The target was the regulatory protein ArsR from Desulfurobacteriaceae, possibly a single domain of it.

Target sequence: MVLLSEISKGELIRKAEILKVLGHPERLAILFLVYDKELCVKELMKELQISQPKVSQHVGLMKELGILSFHKEGTKVLYKLDNPEVREIIDTLLKFV

The site was mostly helical, a nonpolar surface bordered by charged side chains. The binder was a 64-residue minibinder.

Starting sequence: MKEEDKKELEYLIELAKTKDKDNQLFALMQMFKFLDNRDDYSEDDLVEIVKTFLTIIEIIKEQQ

Predicted starting complex, target first:
């Protein structure tokens, strides 16, 4: 059980935003793909068979919320899941894949 | 938050405690749906929903 008295209301509202974002099927699929590797937008498009605007919107949103981070490798931007709390949630969900 | 909603949250926690994979997946999916159903939750309602979601996650993790 999580003790909410020790967590600010503002931080819990931010967690709600994160959980809403995780609930989208395409975003979950991205998170499963980058759980153990780093991928660029082009690779995500190929793996998920979704358009570049949709992939860019998803990773942009998840970067904004601190769910994904990125680094540059030449001209590529590689996304990764290194947020510890989100990794724990995704690891739990992977038990059902 | 309606009393019906609070009872549903309690029910989803009990489903997670059953250690049944299908019940646990259902509870997780219902929690995502609960968050998606409305954009106008009060801050207190969101706190209760987040607390429930994280409790379910912890229950599932601890059965390892």
């Amino acid at each position: 059980m999580v003790l909410l008295s020790e967590i600010s209301k503002g931080e819990l509202i931010r967690k709600a935003e994160i959980l809403k974002v995780l609930g989208h099927p395409e975003r979950l699929a991205i998170l499963f793909l980058v759980y153990d590797k780093e991928l660029c937008v082009k690779e995500l498009m190929k793996e998920l068979q979704i358009s570049q605007p949709k992939v860019s919107q998803h990773v942009g949103l998840m970067k904004e919320l601190g769910i994904l981070s990125f680094h540059k490798e030449g001209t590529k931007v590689l996304y990764k899941l290194d947020n510890p709390e989100v990794r724990e949630i995704i690891d739990t969900l992977l038990k059902f894949v | 938050m309606k009393e019906e909603d609070k009872k549903e949250l309690e029910y989803l926690i009990e489903l997670a405690k059953t250690k049944d994979k299908d019940n646990q997946l259902f509870a997780l999916m219902q929690m995502f749906k609960f968050l998606d159903n409305r954009d106008d939750y009060s801050e207190d309602d969101l706190v209760e929903i987040v607390k429930t979601f994280l409790t379910i996650i912890e229950i599932i993790k601890e059965q390892q």

The binder's second and third helices covered two stretches of the target. One included target Lys9, Leu12, Ile13, Ala16 and Leu19, and the other included target Glu88, Thr92, Leu93 and Phe96. All structures and binding outcomes here were computed from models of the complex, not measured. Each trial mutated the parent, meaning the best binder design up to that point.

## Trial 1: positions 35 and 53

When leucine 35 to asparagine and phenylalanine 53 to glutamine were put into the binder, predicted affinity fell sharply. Binder Leu35 in helix 2 and Phe53 in helix 3 had both rested on target Leu19. The variant could not be placed reliably on the target, so its contacts were unknown. Losing nonpolar cover over that leucine was a plausible cause, though the mutations were not separated. Neither was kept.

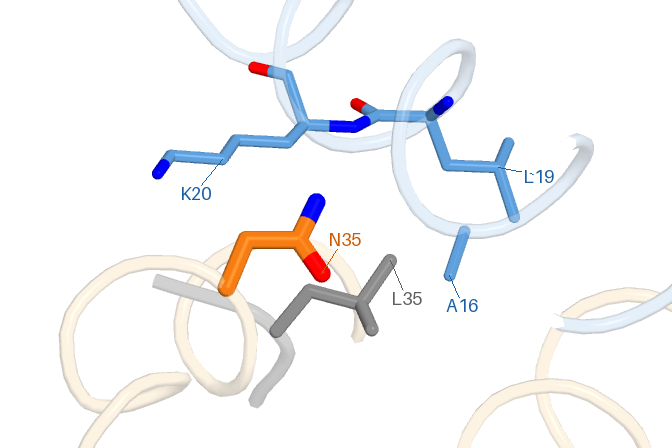
Leucine 35 to asparagine, with the old side chain in gray, the new one in orange, and target Ala16, Leu19 and Lys20 in blue. Here and below, any dashes link polar atoms that lie close in one sampled model; only those that persist from model to model count as bonds in the text.

## Trial 2: position 35

The modelled interface for leucine 35 to phenylalanine was about as good as the parent's. The ring retained target Leu19 and reached target Ala16 and Lys20. However, binder Val50 lost target Leu19, and binder Arg38 came near the like charge of target Lys20. Gains and costs may have cancelled, and the parent stayed.

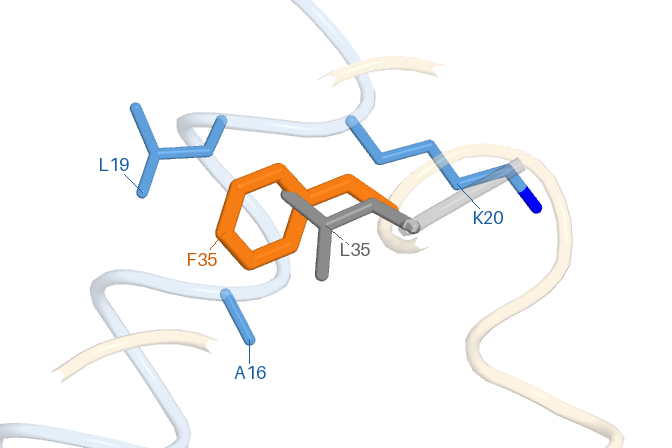
Leucine 35 to phenylalanine, beside target Ala16, Leu19 and Lys20.

## Trial 3: position 54

The leucine 54 to phenylalanine variant was predicted to bind less tightly than the parent. Binder Leu54, in helix 3, had no consistent partner, whereas the ring met target Leu4, Lys15 and Ile89. Some neighbors also gained contacts, but binder Leu28 lost target Phe96 and binder Lys61 lost target Thr92. The bulk may have eased the binder away from that end of the site. The mutation was dropped.

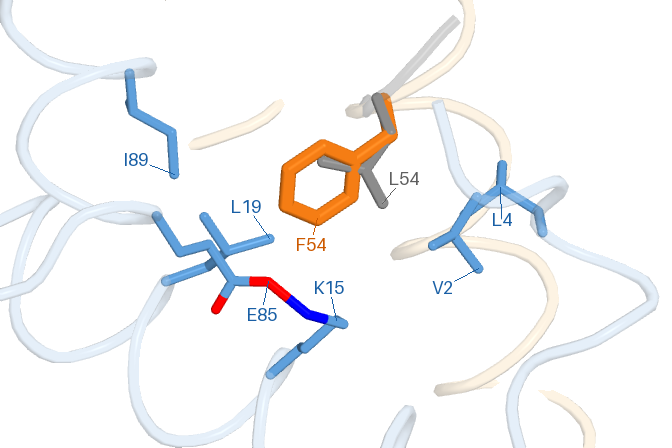
Leucine 54 to phenylalanine, near target Leu4, Lys15 and Ile89.

## Trial 4: positions 36 and 50

Aspartate 36 to glutamine, with valine 50 to threonine, was expected to improve binding. In helix 2, binder Asp36 had made no lasting contact, but Gln36 hydrogen-bonded to the backbone of target Lys20 and Gly23. Glutamine is longer and, unlike aspartate, can donate hydrogen bonds. In helix 3, binder Thr50 lay against target Leu12, whereas valine had touched target Ala16 and Leu19. Either change could have helped, and both entered the new parent.

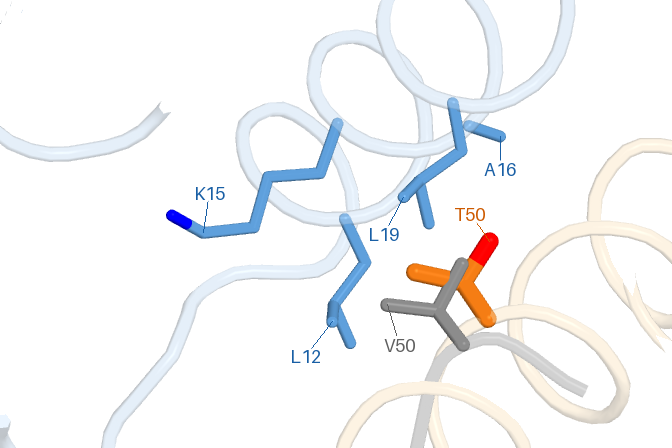
Valine 50 to threonine, among target Leu12, Lys15, Ala16 and Leu19.

## Trial 5: position 54

Binding was computed for leucine 54 to phenylalanine in the new parent, and the result was a near tie. Binder Leu54 now touched target Leu4, and the ring added target Lys15, Leu19, Glu85 and Ile89. Binder Leu28 again lost target Phe96, which may have offset the broader packing. Leucine was retained.

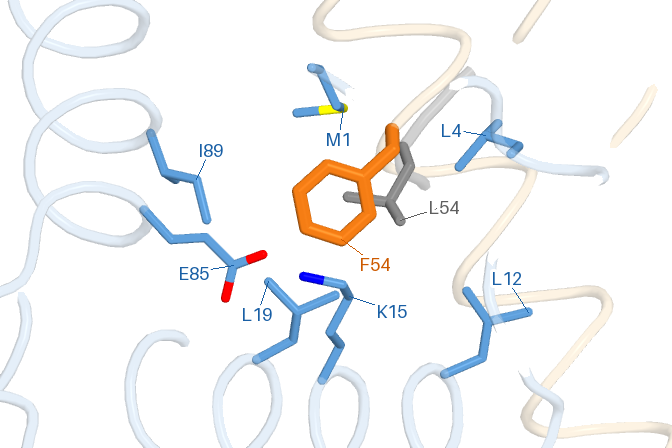
Leucine 54 to phenylalanine, with target Leu4, Lys15, Leu19, Glu85 and Ile89.

## Trial 6: positions 43 and 57

The variant combining glutamate 43 to aspartate and isoleucine 57 to leucine showed stronger predicted binding than the parent. Both positions lay in helix 3. The shorter binder Asp43 stayed against target Ile13 but gave up a salt bridge to target Lys9. Binder Leu57 kept target Thr92 and added target Ile89, perhaps because its different branching suited that surface. Their separate contributions were unresolved, and both were carried forward.

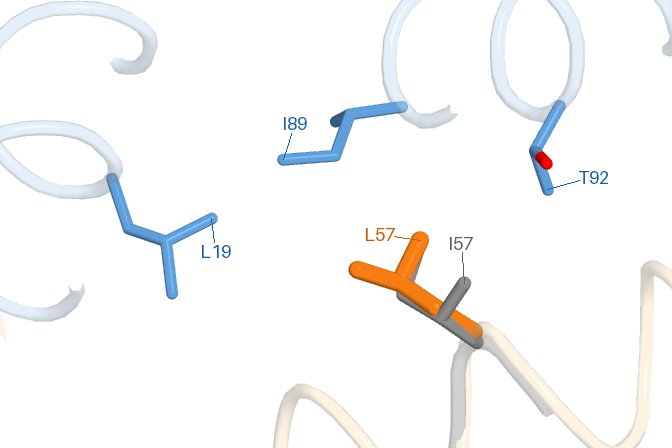
Isoleucine 57 to leucine, near target Leu19, Ile89 and Thr92.

## Trial 7: position 54

When leucine 54 to phenylalanine went into this parent, predicted affinity held roughly level. The ring again extended beyond target Leu4 to target Lys15, Leu19, Glu85 and Ile89. Among other shifts, binder Leu28 lost target Phe96 and binder Leu57 lost target Ile89. The larger residue seemed to trade existing packing for new packing, and it was not adopted.

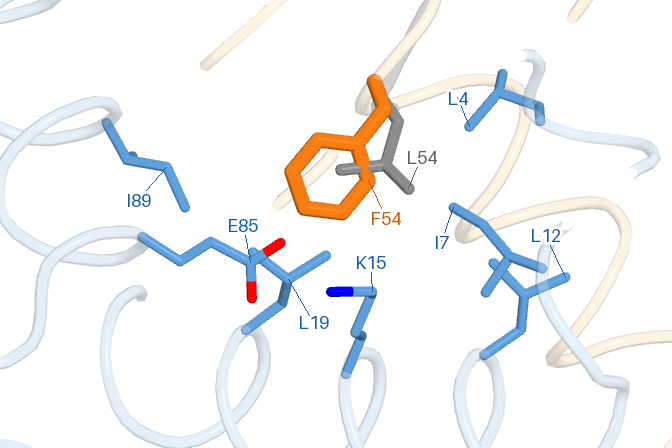
Leucine 54 to phenylalanine, among target Leu4, Lys15, Leu19, Glu85 and Ile89.

## Trial 8: positions 51 and 61

The modelled interface for lysine 51 to methionine with lysine 61 to tryptophan was far worse than the parent's. In helix 3, binder Met51 kept target Leu12 and added target Leu4. Binder Trp61 hydrogen-bonded to target Thr92 but could not preserve lysine's salt bridge to target Glu88. Binder Leu57 and Ile60 both left target Thr92, and binder Leu28 left target Leu93. Lost charge pairing or crowding could have been responsible, and the pair was discarded.

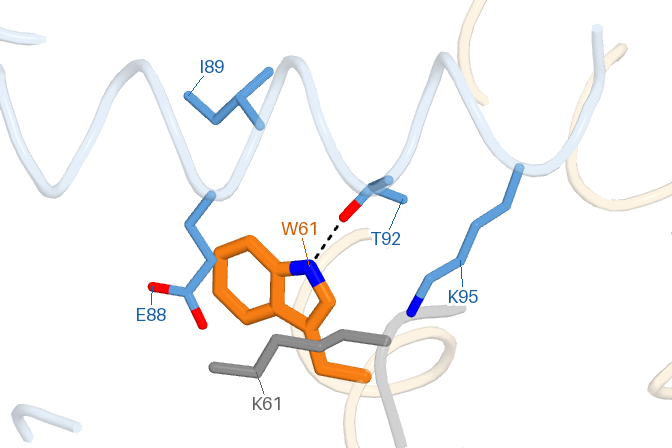
Lysine 61 to tryptophan, beside target Glu88, Ile89, Thr92 and Lys95.

## Trial 9: positions 35 and 62

The variant with leucine 35 to tryptophan and glutamate 62 to methionine was predicted to bind much less tightly than the parent. Binder Trp35 touched target Leu19 and Lys20, as leucine had, but binder Gln36 lost its hydrogen bond to the target Lys20 backbone. In helix 3, binder Glu62 had only grazed target Met1, and Met62 found no regular partner. The bulky tryptophan may have disturbed its neighbor, but its effect was not isolated. Both mutations were dropped.

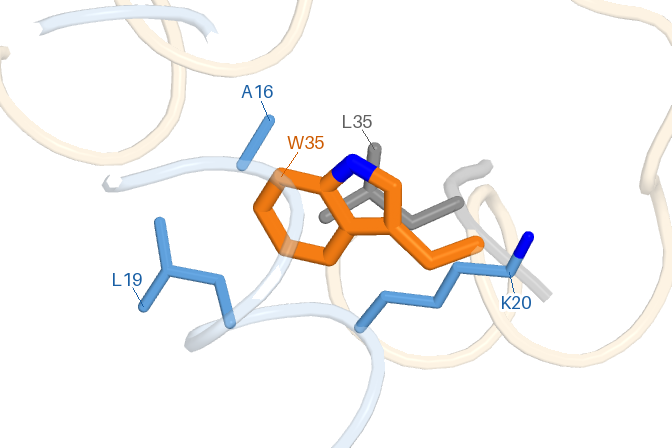
Leucine 35 to tryptophan, near target Ala16, Leu19 and Lys20.

## Trial 10: position 60

Isoleucine 60 to histidine was expected to weaken binding greatly. Binder Ile60, late in helix 3, had spanned target Thr92 and Phe96, while histidine reached only the latter. Binder Leu57 also lost target Ile89, and binder Thr50 lost target Lys15. A flat, more polar ring probably filled this space less well than a branched hydrocarbon, and isoleucine stayed.

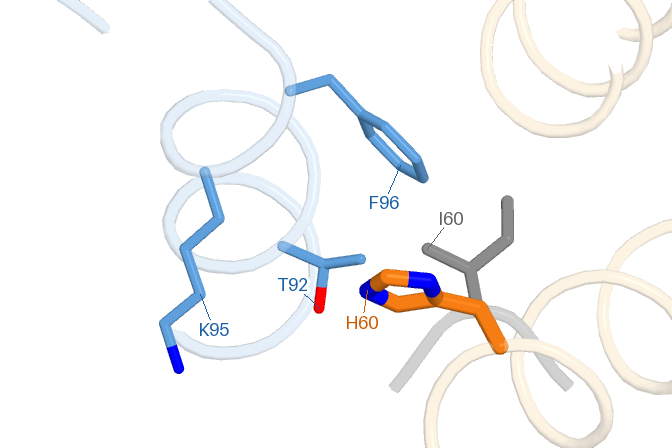
Isoleucine 60 to histidine, with target Thr92, Lys95 and Phe96.

## Trial 11: position 62

For glutamate 62 to aspartate, computed binding came out about equal to the parent's. Shortening the side chain removed a faint contact with target Met1 and changed no others. The position appeared peripheral, and the parent was unchanged.

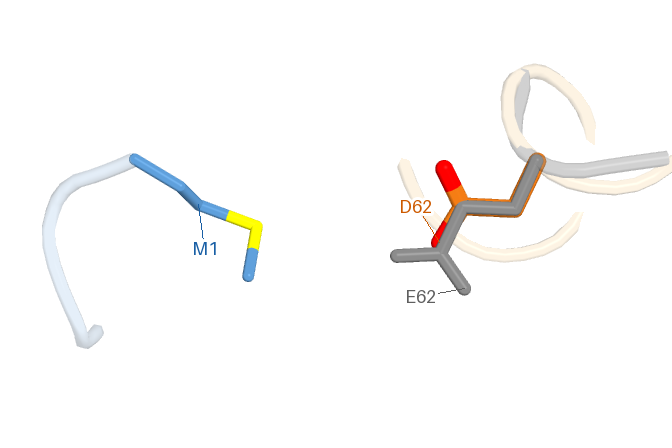
Glutamate 62 to aspartate, shown with target Met1.

## Trial 12: positions 35 and 57

The variant pairing leucine 35 to phenylalanine with leucine 57 to lysine showed predicted binding on par with the parent. Binder Phe35 added target Ala16, while binder Arg38 again approached target Lys20. Binder Lys57 kept target Ile89 and Thr92 and formed a salt bridge to target Glu88, against which binder Lys61 stopped packing. Lysine's hydrocarbon stem may have stood in for leucine. Neither mutation was kept.

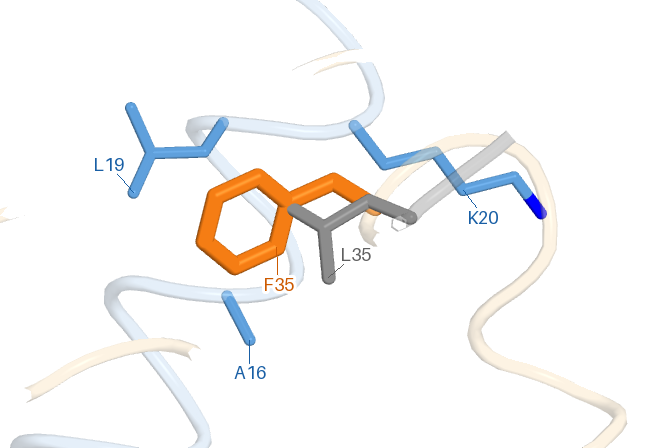
Leucine 35 to phenylalanine, with target Ala16, Leu19 and Lys20.

## Trial 13: position 39

With aspartate 39 to leucine in the binder, predicted affinity stayed about the same. Binder Asp39, in helix 2, had formed a salt bridge with target Lys20, and leucine made no persistent contact. That bridge apparently contributed little, as is common for charge pairs exposed to water. Aspartate remained.

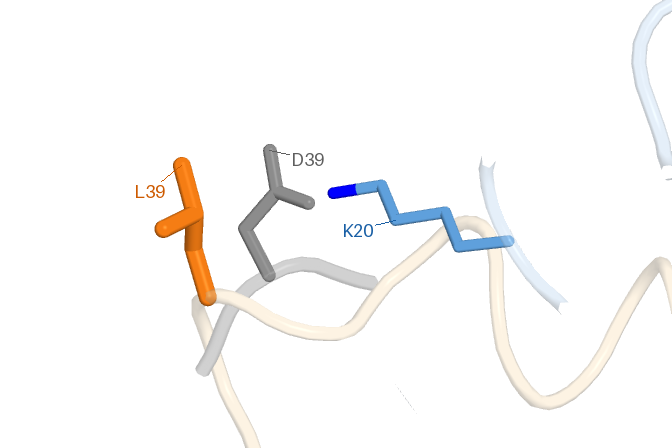
Aspartate 39 to leucine, shown with target Lys20.

## Trial 14: position 46

The modelled interface for leucine 46 to valine was better than the parent's. Binder Leu46, in helix 3, had only brushed target Ile13 and Ala16. Valine settled against target Ile13, and binder Val47 gained the same partner. The compact side chain probably let this part of the helix fit more closely. This variant became the parent.

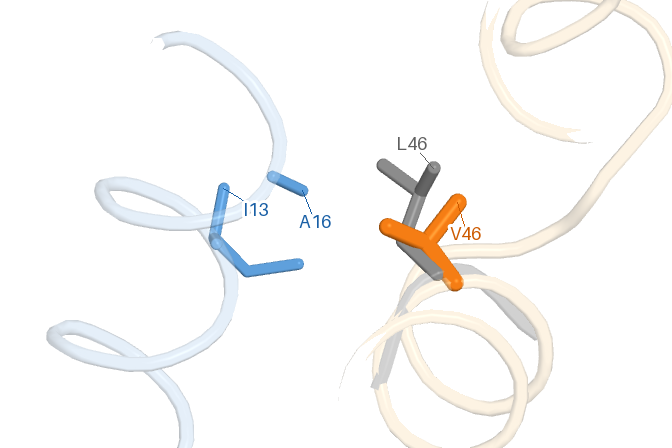
Leucine 46 to valine, beside target Ile13 and Ala16.

## Trial 15: positions 35 and 51

The variant with leucine 35 to phenylalanine and lysine 51 to tryptophan was predicted to bind less tightly than the parent. Binder Phe35 met target Ala16, Leu19 and Lys20, all of which leucine now reached. Binder Trp51 kept target Leu12 and added target Leu4 and Ser5. Despite some gains elsewhere, binder Val46 lost target Ile13, binder Thr50 lost target Ala16, and binder Lys21 lost its hydrogen bond to the target Lys95 backbone. The combined bulk may have unsettled the fit, and the pair was dropped.

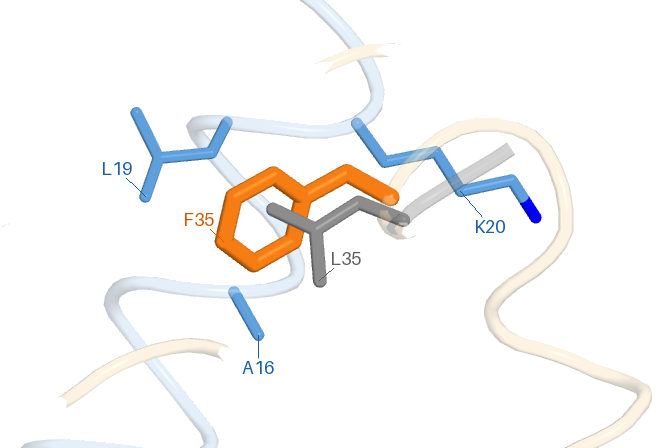
Leucine 35 to phenylalanine, near target Ala16, Leu19 and Lys20.

## Trial 16: position 46

Valine 46 to serine was expected to weaken binding severely. Binder Val46 had rested on target Ile13, whereas serine held no stable contact. Serine was probably too small and polar to cover that nonpolar side chain, and valine stayed.

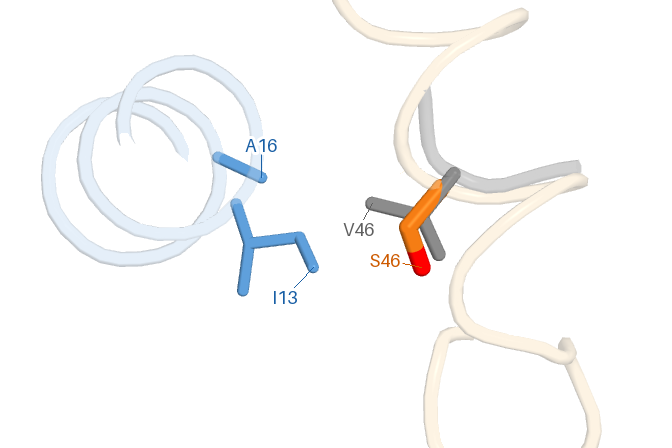
Valine 46 to serine, with target Ile13 and Ala16.

## The final design

The best design came from trial 14, and its predicted binding was far better than that of the starting design, with a confidently modelled interface. It carried aspartate 36 to glutamine, glutamate 43 to aspartate, leucine 46 to valine, valine 50 to threonine and isoleucine 57 to leucine.

Final sequence: MKEEDKKELEYLIELAKTKDKDNQLFALMQMFKFLQNRDDYSDDDVVEITKTFLTILEIIKEQQ

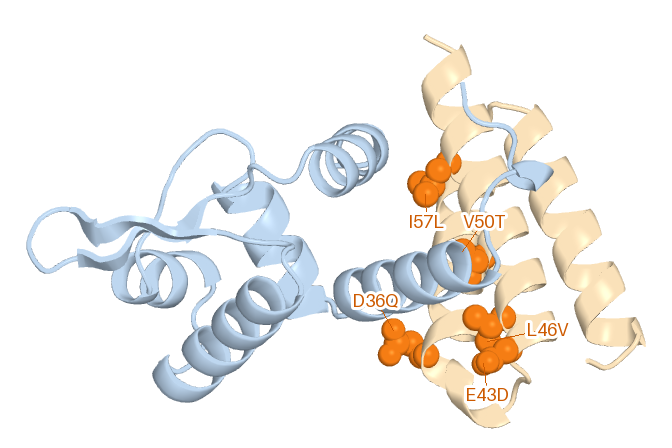
The whole final complex, with the target in pale blue, the binder in pale orange, and the side chains that differ from the start as orange spheres.

## What the predictions favored

The predictions favored closely fitted nonpolar side chains. Single mutations gave the clearest support for a compact valine at binder position 46, against target Ile13, and isoleucine at 60, against target Thr92 and Phe96. Binder Leu35 and Phe53 covered target Leu19. Binder Leu25 and Leu28 on target Phe96, and binder Phe32 on target Leu22 and Gly23, extended the packing but were never varied.

Paired mutations supported a hydrogen-bonding glutamine at binder position 36 together with threonine at 50, and aspartate at 43 together with leucine at 57. Salt bridges joined binder Arg38, Asp44 and Lys61 to target Glu17, Lys9 and Glu88, respectively, though none was tested alone. Binder positions 39 and 62 each tolerated a single substitution.

The predictions argued against serine at binder position 46, histidine at 60, and polar residues at 35 and 53 together. Extra aromatic bulk brought no predicted benefit even when it added contacts: phenylalanine at 35 was neutral on its own, phenylalanine at 54 was neutral or worse, and every pair that introduced a tryptophan fell behind its parent.